An aspartate at the end of a strand, just before a short helix, sat in the middle of an acid-rich site on the MD-2-related lipid-recognition domain-containing protein of Darwinula stevensoni. The binder facing it was a nanobody of 124 residues. Structures and binding outcomes alike were estimated by computation, and none has been measured.

Target sequence: MKVFIFLFCSIATAFATEGWVDCGGSASDHGLDISDCPRVPCVFSHGDQFTITGTFTSNVESRTLVPYALITAGGIELDITELLGIDENACNDLVTGDCPIQAGEDLVYRTSGTIIDIPGVSGDLIVTMILAGDNGEDDPLTCAEVHFYIE

Starting nanobody: QVQLVESGGGLVQAGDSLRLACAASGIDPSKYAMGWFRQAPGKEREYIARIRASGGVAYYADSVKGRYTISRDNAKNTAYLQMNSLKPEDTANYYCAAILMGIRSTDPAYWAYWGQGTQVTVSS

Co-folded model of the target and the binder:
Amino acid sequence: MKVFIFLFCSIATAFATEGWVDCGGSASDHGLDISDCPRVPCVFSHGDQFTITGTFTSNVESRTLVPYALITAGGIELDITELLGIDENACNDLVTGDCPIQAGEDLVYRTSGTIIDIPGVSGDLIVTMILAGDNGEDDPLTCAEVHFYIE
Amino acid sequence: QVQLVESGGGLVQAGDSLRLACAASGIDPSKYAMGWFRQAPGKEREYIARIRASGGVAYYADSVKGRYTISRDNAKNTAYLQMNSLKPEDTANYYCAAILMGIRSTDPAYWAYWGQGTQVTVSS
Repeated sequence: MKVFIFLFCSIATAFATEGWVDCGGSASDHGLDISDCPRVPCVFSHGDQFTITGTFTSNVESRTLVPYALITAGGIELDITELLGIDENACNDLVTGDCPIQAGEDLVYRTSGTIIDIPGVSGDLIVTMILAGDNGEDDPLTCAEVHFYIE
Repeated sequence: QVQLVESGGGLVQAGDSLRLACAASGIDPSKYAMGWFRQAPGKEREYIARIRASGGVAYYADSVKGRYTISRDNAKNTAYLQMNSLKPEDTANYYCAAILMGIRSTDPAYWAYWGQGTQVTVSS
């Protein structure tokens, strides 16, 4: 019994990117997978396409869902969501669930984008990935810090 | 050459609404977030709102949240500020500004282009 449960848990985590850091949010059971990235740092080159899959259970209602991809470069905070080609209405990218989101709802979010050349942004960086509901990015549903290396 | 031209300012009474417009030229709307600042006499220029280049996501300073709405029409290269429930303390010169998309700073020094301003006066 216990070995069987442990085996299923191991299989479930085999698809998730290892080494990202949960930076908070109201949701529970937050999982994250980034294409071609079994473990951080996630290594990409300019022009590479990526797919991000996020799984979570919302503990709040929300009519909206807005994604943020945030970095700091040269002491300046940047929101690179639009530059990556990510749909700003994350409701359109829900594979499981839909907006308005209900409290207790299990959600699967999947989005794709392209690594573009941003002057001064290469090498090691931390990307803070946020899904924000009606309460905004300072009280998000999910928050993940992910180590990337941009060749 | 880039030009931002505000319009829609004027004298109104407390509780009134007013809509400002900012017509941009010489700027690619897909590359710039648009925002509004205001400056009351004797005070520093205050950030009040911005909208992403796409027009889909807006941000507000606490002083105006719930009363002001920023929007944009990229086909017209124009940003708007709808101001409701105006108070005497909203009296200021209102400036439209543009910042390269992605830069989150509210410091005026990071904003690349500025209009000349439009005066809003709210009487009690």

Numbering runs sequentially along each chain, with no antibody scheme. That aspartate, the target's Asp79, met both of the binder's contact loops, CDR2 through Arg52 and CDR3 through Gly102 and Arg104. Each round was compared with the reference, meaning the best design up to then, initially the starting nanobody.

## Round 1: position 101

The first change was methionine 101 to proline in CDR3, where the methionine lay against the target's Glu82 and Leu83. If the binder was altered this way, it was predicted to bind far less strongly. No reliable complex emerged, so there were no new contacts to read. Proline shortens the side chain and restricts the backbone, which may have disturbed the neighbouring Gly102 and its backbone hydrogen bond to Asp79.

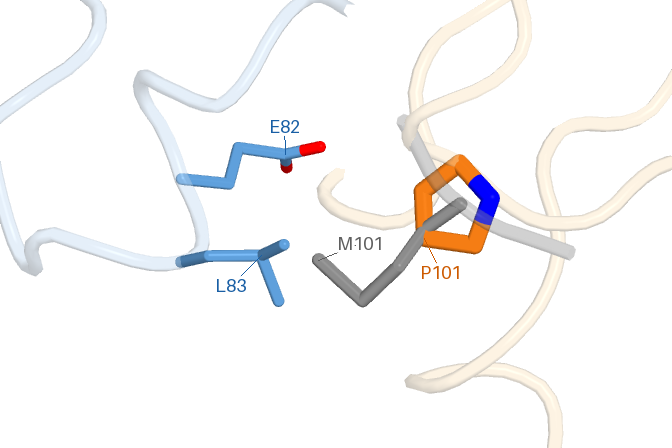
Methionine 101 to proline near Glu82 and Leu83, with the old side chain gray, the new one orange and target residues blue. Here and below, any dashes link polar atoms that lie close in one sampled model; the text counts only contacts that most of the models share.

## Round 2: positions 53 and 57

In CDR2, alanine 53 to glutamine came with valine 57 to aspartate. The alanine grazed the target's Glu82, and the valine rested on its Val66 and Glu88. Compared with the reference, the pair produced looser predicted binding. The binder's placement was uncertain. An aspartate near Glu88 could have been repelled, though the glutamine may also have contributed.

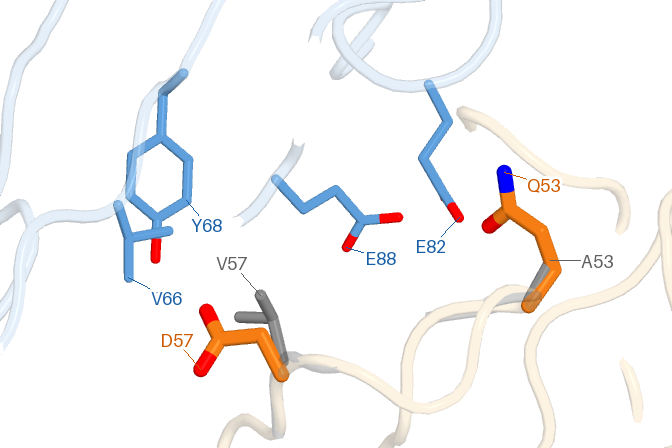
Alanine 53 to glutamine and valine 57 to aspartate, laid onto the earlier design's pose, near Val66, Glu82 and Glu88.

## Round 3: positions 57 and 59

Valine 57 to leucine was paired with tyrosine 59 to isoleucine, replacing binder residues that touched Val66 and Glu88, and Tyr68, respectively. It seemed that these changes left predicted affinity much lower. The model gave no dependable arrangement. Extra bulk at 57 or the loss of the aromatic ring at 59 might have been responsible.

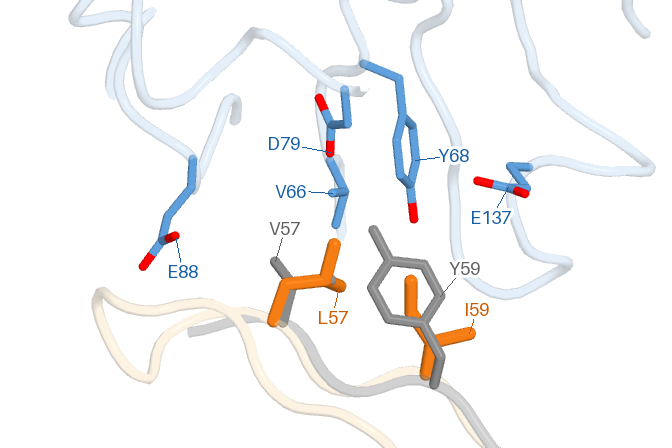
Valine 57 to leucine and tyrosine 59 to isoleucine, with Val66, Tyr68 and Glu88.

## Round 4: position 104

The next change was arginine 104 to histidine. This CDR3 arginine lay across the target's Leu70, Glu77, Leu78 and Asp79, made salt bridges with Glu77 and Glu137, and paired its backbone with that of Glu77. With histidine in place, the binder was predicted to underperform the reference badly. Its position on the target was unresolved. Histidine is short and mostly neutral, so it probably could not span the two glutamates.

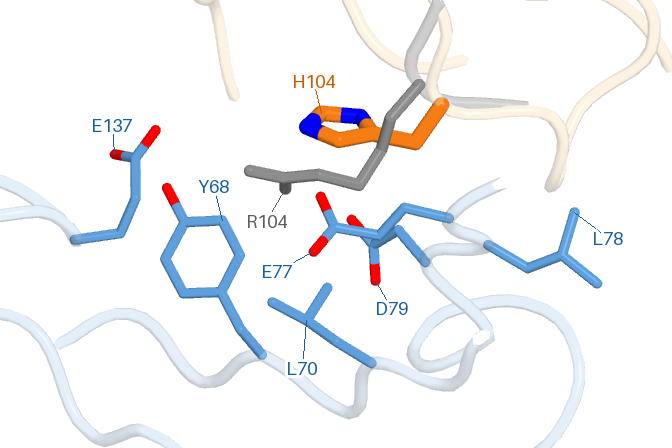
Arginine 104 to histidine among Leu70, Glu77, Asp79 and Glu137.

## Round 5: positions 52 and 53

Arginine 52 to phenylalanine was combined with alanine 53 to arginine. The binder's Arg52 formed salt bridges with Asp79 and Glu88, hydrogen-bonded to the backbone of Pro67 and leaned on Glu82, which Ala53 only brushed. With both changes, predicted binding weakened sharply. No trustworthy complex was found. The loop kept its net charge, which suggested that the exact position of the charge mattered, although either new side chain could simply have fitted poorly.

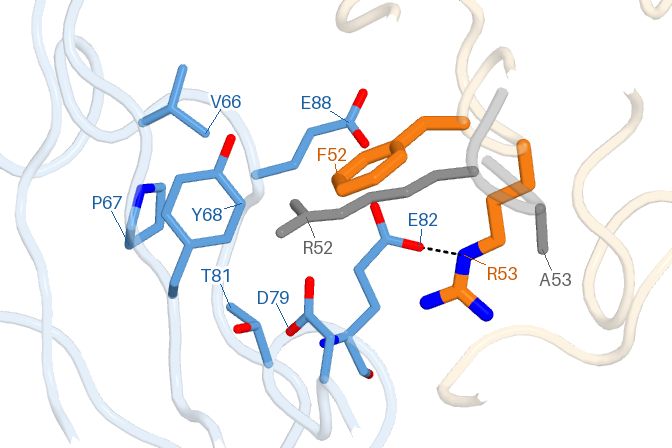
Arginine 52 to phenylalanine and alanine 53 to arginine, with Pro67, Asp79, Glu82 and Glu88.

## Round 6: positions 52 and 57

This round made arginine 52 to asparagine and valine 57 to asparagine, both residues having contacted the target's Glu88. Carrying the two amides, the binder was severely impaired in predicted binding relative to the reference. It could not be placed with confidence. Asparagine can donate hydrogen bonds but lacks the reach and charge to bridge Asp79 and Glu88, a plausible cause that could not be separated from the change at 57.

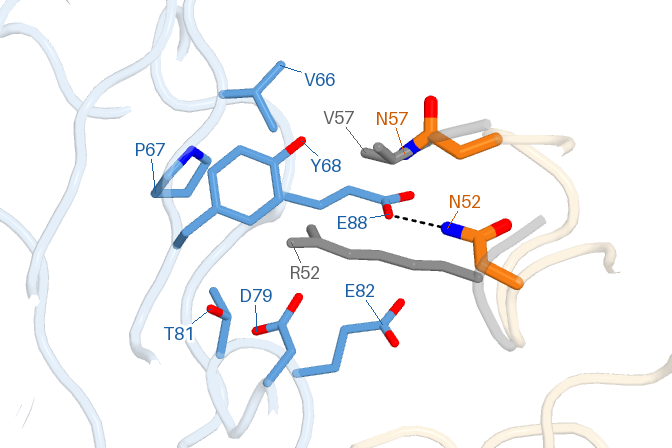
Arginine 52 and valine 57, each to asparagine, near Val66, Asp79 and Glu88.

## Round 7: position 104

Arginine 104 to tyrosine replaced the binder's partner for Glu77 and Glu137 with a phenol ring. If given this change, the binder was expected to bind much less strongly. There was no reliable structure to inspect. Losing two salt bridges was presumably more than the starting interface could absorb.

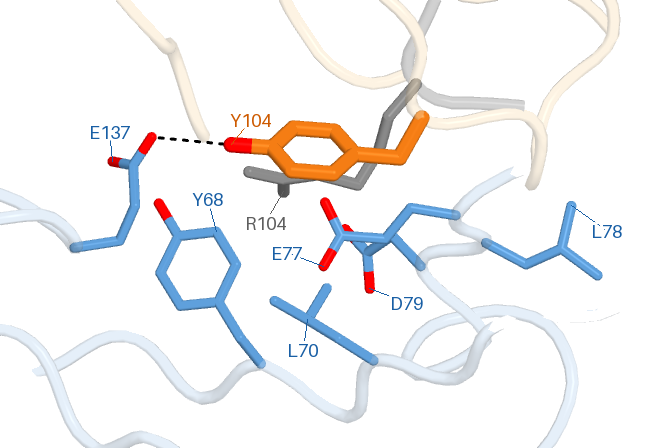
Arginine 104 to tyrosine beside Leu70, Glu77, Asp79 and Glu137.

## Round 8: position 101

Methionine 101 to phenylalanine altered the side chain resting on the target's Glu82 and Leu83. Against the reference, it produced looser computed binding. The complex was poorly defined. Both residues are hydrophobic, but a rigid ring may have followed the helix surface less well than a flexible methionine.

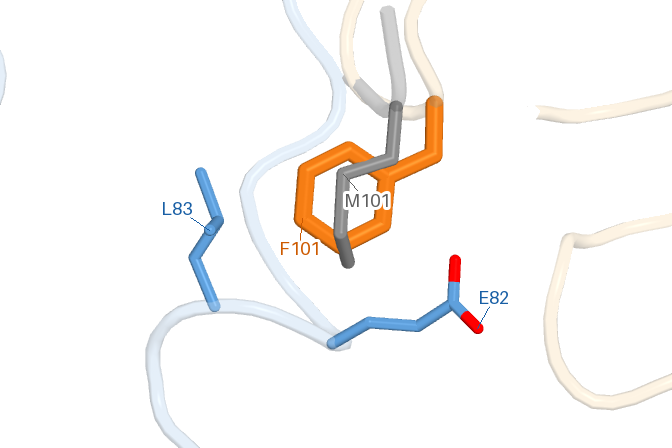
Methionine 101 to phenylalanine next to Glu82 and Leu83.

## Round 9: position 52

Arginine 52 to aspartate reversed the charge of the binder residue that bridged Asp79 and Glu88. This appeared to leave predicted affinity far lower. No convincing docking remained. The change stood alone, so it gave direct evidence about position 52, where a carboxylate would probably be repelled by Asp79, Glu82 and Glu88.

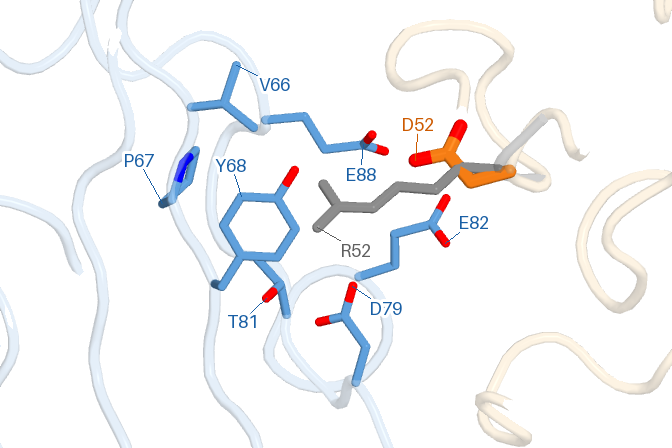
Arginine 52 to aspartate, laid onto the earlier design's pose, with Asp79, Glu82 and Glu88.

## Round 10: positions 102 and 103

Glycine 102 to arginine came with isoleucine 103 to valine. The glycine shared a backbone hydrogen bond with Asp79, while the isoleucine skimmed the target's Ile76, Glu77 and Leu78. With these in place, the binder underperformed the reference in the prediction. Its orientation was uncertain. The arginine may have put a charge among hydrophobic target residues such as Leu78 and Leu83, but the valine could not be excluded.

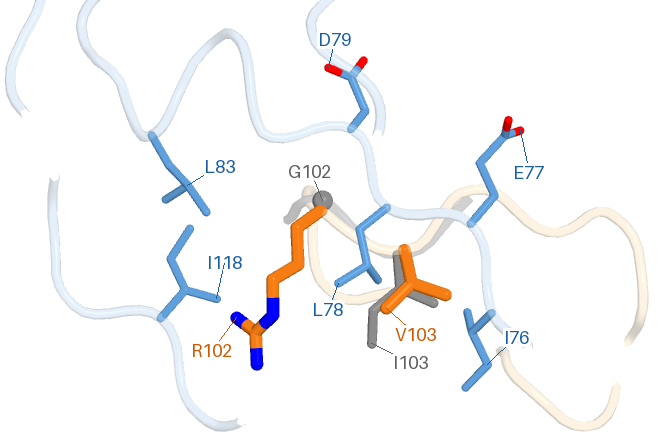
Glycine 102 to arginine and isoleucine 103 to valine, near Ile76, Leu78, Asp79 and Leu83.

## Round 11: position 101

Methionine 101 to arginine changed the residue lying on the target's Glu82 and Leu83. With it, predicted binding weakened. Again no dependable complex was obtained. A salt bridge to Glu82 might have seemed attractive, but together with proline and phenylalanine, this result suggested that the position preferred a flexible, uncharged side chain.

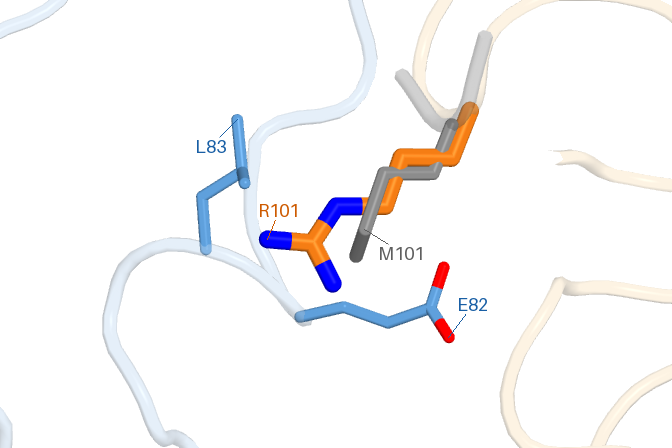
Methionine 101 to arginine beside Glu82 and Leu83.

## Round 12: position 102

Glycine 102 to isoleucine added a side chain where the binder had offered only a backbone hydrogen bond to Asp79. Carrying it, the binder was improved in predicted binding, and it became the reference. Ile102 kept the backbone bond and gained contact with the target's Leu83. Elsewhere, the binder's Arg104 settled against Glu137 and left Leu78, and its Ser54 lost a hydrogen bond to Glu82. The gain probably came from covering hydrophobic surface that glycine had left bare, a job poorly suited to the arginine tried earlier.

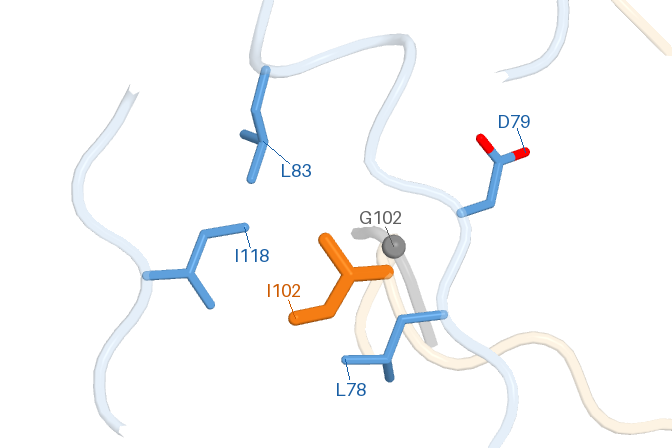
Glycine 102 to isoleucine, with Leu78, Asp79, Leu83 and Ile118.

## Round 13: positions 57 and 59

Valine 57 to alanine was paired with tyrosine 59 to tryptophan. In the current reference, the valine touched the target's Val66 and the tyrosine lay against Glu137. If the binder took both changes, it was predicted to bind more strongly, and both were carried forward.

Trp59 stayed against Glu137 and added a hydrogen bond to Asp138, while Ala57 only grazed Val66 and Tyr68. The binder's Arg52 gained contact with Tyr68 and a hydrogen bond to Thr81, and its Ser54 recovered the bond to Glu82. A smaller residue beside a larger, hydrogen-bonding ring may have let CDR2 seat better, but neither change could be credited alone.

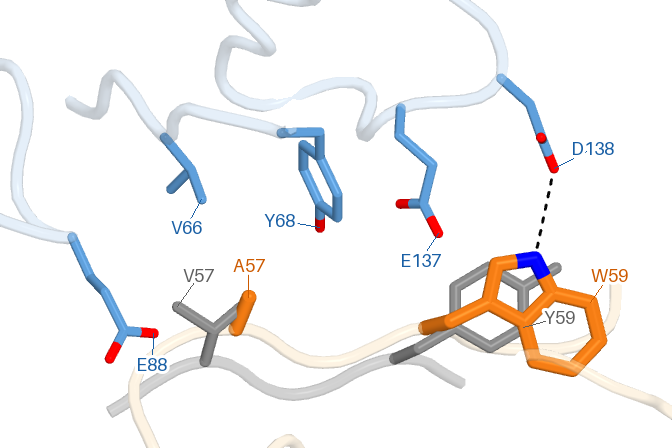
Valine 57 to alanine and tyrosine 59 to tryptophan, near Val66, Tyr68, Glu137 and Asp138.

## Round 14: position 104

Arginine 104 to tyrosine was tried again, now in a binder holding Ala57, Trp59 and Ile102. The arginine still bridged the target's Glu77 and Glu137 and touched Leu70 and Asp79. Compared with the reference, tyrosine produced roughly equivalent predicted binding, and it was not adopted.

Tyr104 kept the packing and the backbone bond to Glu77, added contact with Leu78, and hydrogen-bonded to Glu137 in place of the salt bridges. The same change had been very costly in round 7. Perhaps the interface was now secure enough elsewhere to hold the ring where it could compensate for the lost charge.

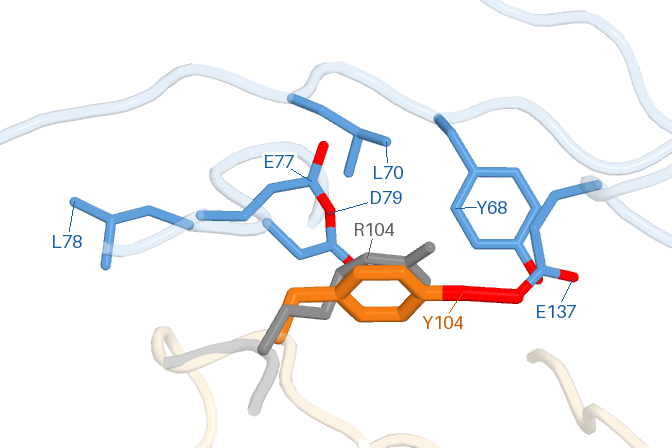
Arginine 104 to tyrosine, with Leu70, Glu77, Leu78 and Glu137.

## Round 15: position 57

Alanine 57 to proline altered a residue in only glancing contact with the target's Val66 and Tyr68. It seemed to leave predicted affinity much lower. Pro57 sat against Val66, and the binder's Arg52 lost its hydrogen bond to Thr81. Those small shifts hardly explained so large a drop, and proline may have strained the CDR2 backbone.

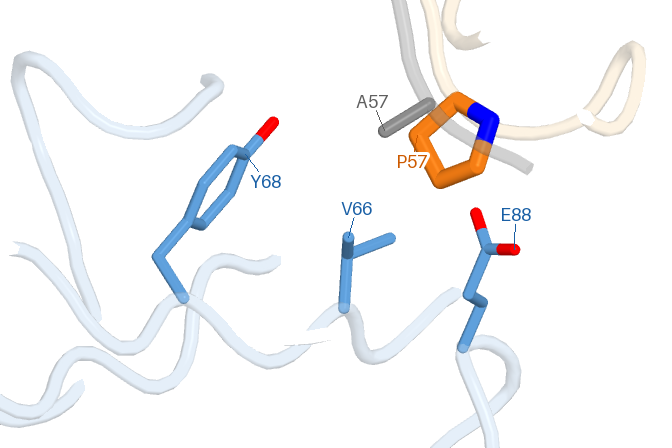
Alanine 57 to proline near Val66, Tyr68 and Glu88.

## Round 16: position 104

Arginine 104 to lysine kept a positive charge on the residue that bridged Glu77 and Glu137 and lay on Leu70 and Asp79. With lysine in place, the binder was predicted to outperform the reference, and it took over that role. Lys104 made the same contacts, including both salt bridges and the backbone bond, so these did not account for the gain. Its compact ammonium group may have fitted between the glutamates more comfortably.

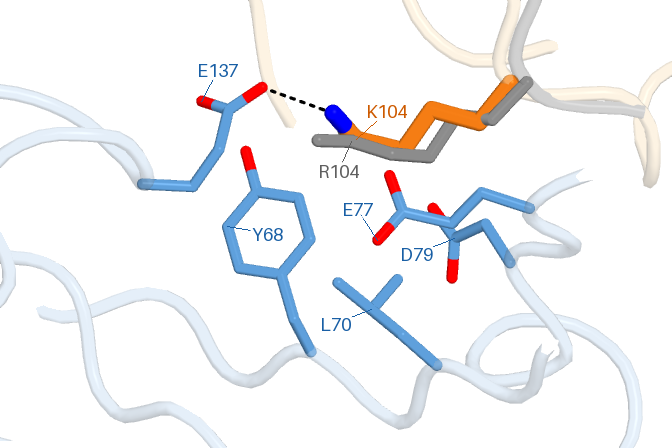
Arginine 104 to lysine among Leu70, Glu77, Asp79 and Glu137.

## Round 17: position 104

Lysine 104 to asparagine shortened and neutralized the side chain spanning the target's Leu70, Glu77, Asp79 and Glu137. With this change, predicted binding weakened, and the lysine stayed. Asn104 reached only Glu77, retaining the backbone bond and adding a further hydrogen bond, while the binder's Trp59 lost its bond to Asp138. Since tyrosine had been tolerated in a similar background, the loss of reach probably mattered as well as the loss of charge.

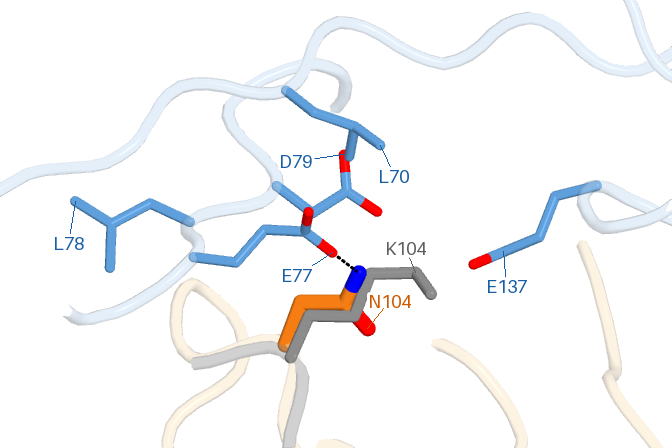
Lysine 104 to asparagine, with Leu70, Glu77, Asp79 and Glu137.

## Round 18: positions 52 and 103

Arginine 52 to tyrosine came with isoleucine 103 to leucine. The arginine bridged Asp79 and Glu88, hydrogen-bonded to Thr81 and the Pro67 backbone, and touched Tyr68 and Glu82; the isoleucine only skimmed Ile76, Glu77 and Leu78. Carrying both changes, the binder was heavily impaired in predicted binding relative to the reference. No reliable complex was recovered. Losing the arginine's network was the likelier cause, though the leucine was never tested alone.

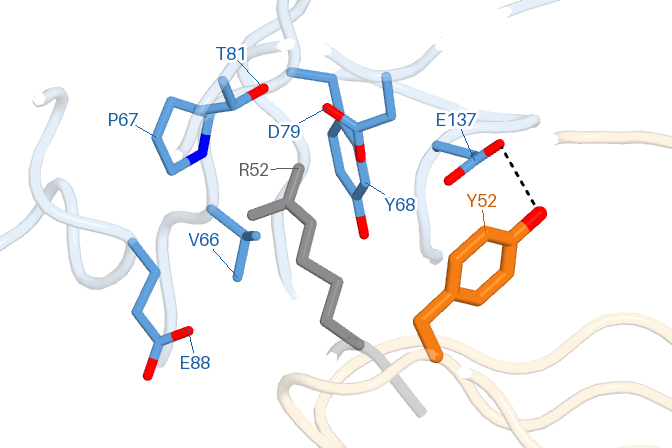
Arginine 52 to tyrosine, with Pro67, Tyr68, Asp79, Thr81 and Glu88.

## What the target wants

The best design was that of round 16, which carried Ala57, Trp59, Ile102 and Lys104. It had a confidently modelled interface and was predicted to bind far better than the starting nanobody.

Final nanobody: QVQLVESGGGLVQAGDSLRLACAASGIDPSKYAMGWFRQAPGKEREYIARIRASGGAAWYADSVKGRYTISRDNAKNTAYLQMNSLKPEDTANYYCAAILMIIKSTDPAYWAYWGQGTQVTVSS

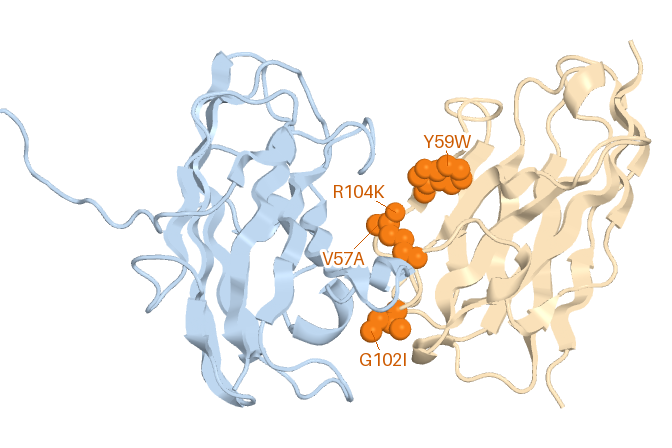
The final complex, with the target pale blue, the binder pale orange and side chains that differ from the start as orange spheres.

The predictions favored two precisely placed positive charges on the binder. One was Arg52, between the target's Asp79 and Glu88, and every variant that replaced it fared far worse. The other was at 104, where a long side chain reached both Glu77 and Glu137. Lysine did best there, and tyrosine matched arginine only after other parts of the interface had changed.

Around these charges, the predictions favored keeping the backbone bonds from binder positions 102 and 104 to the target's Asp79 and Glu77. They preferred hydrophobic isoleucine at 102, which in the final model lay on Leu78 and Ile80, and flexible methionine at 101, against Glu82. In CDR2 they favored alanine at 57 together with tryptophan at 59, the latter meeting Glu137 and Asp138. The binder's Ser54, bonded to Glu82 and Glu88, and Tyr110, resting on Ile76, also contributed contacts but were never varied.

The predictions argued against proline at 57 or 101, an acid at 52, and short side chains at 104. Nor did they reward positive charge for its own sake, since every variant with a new arginine at 53, 101 or 102 fell behind, even against so acidic a surface.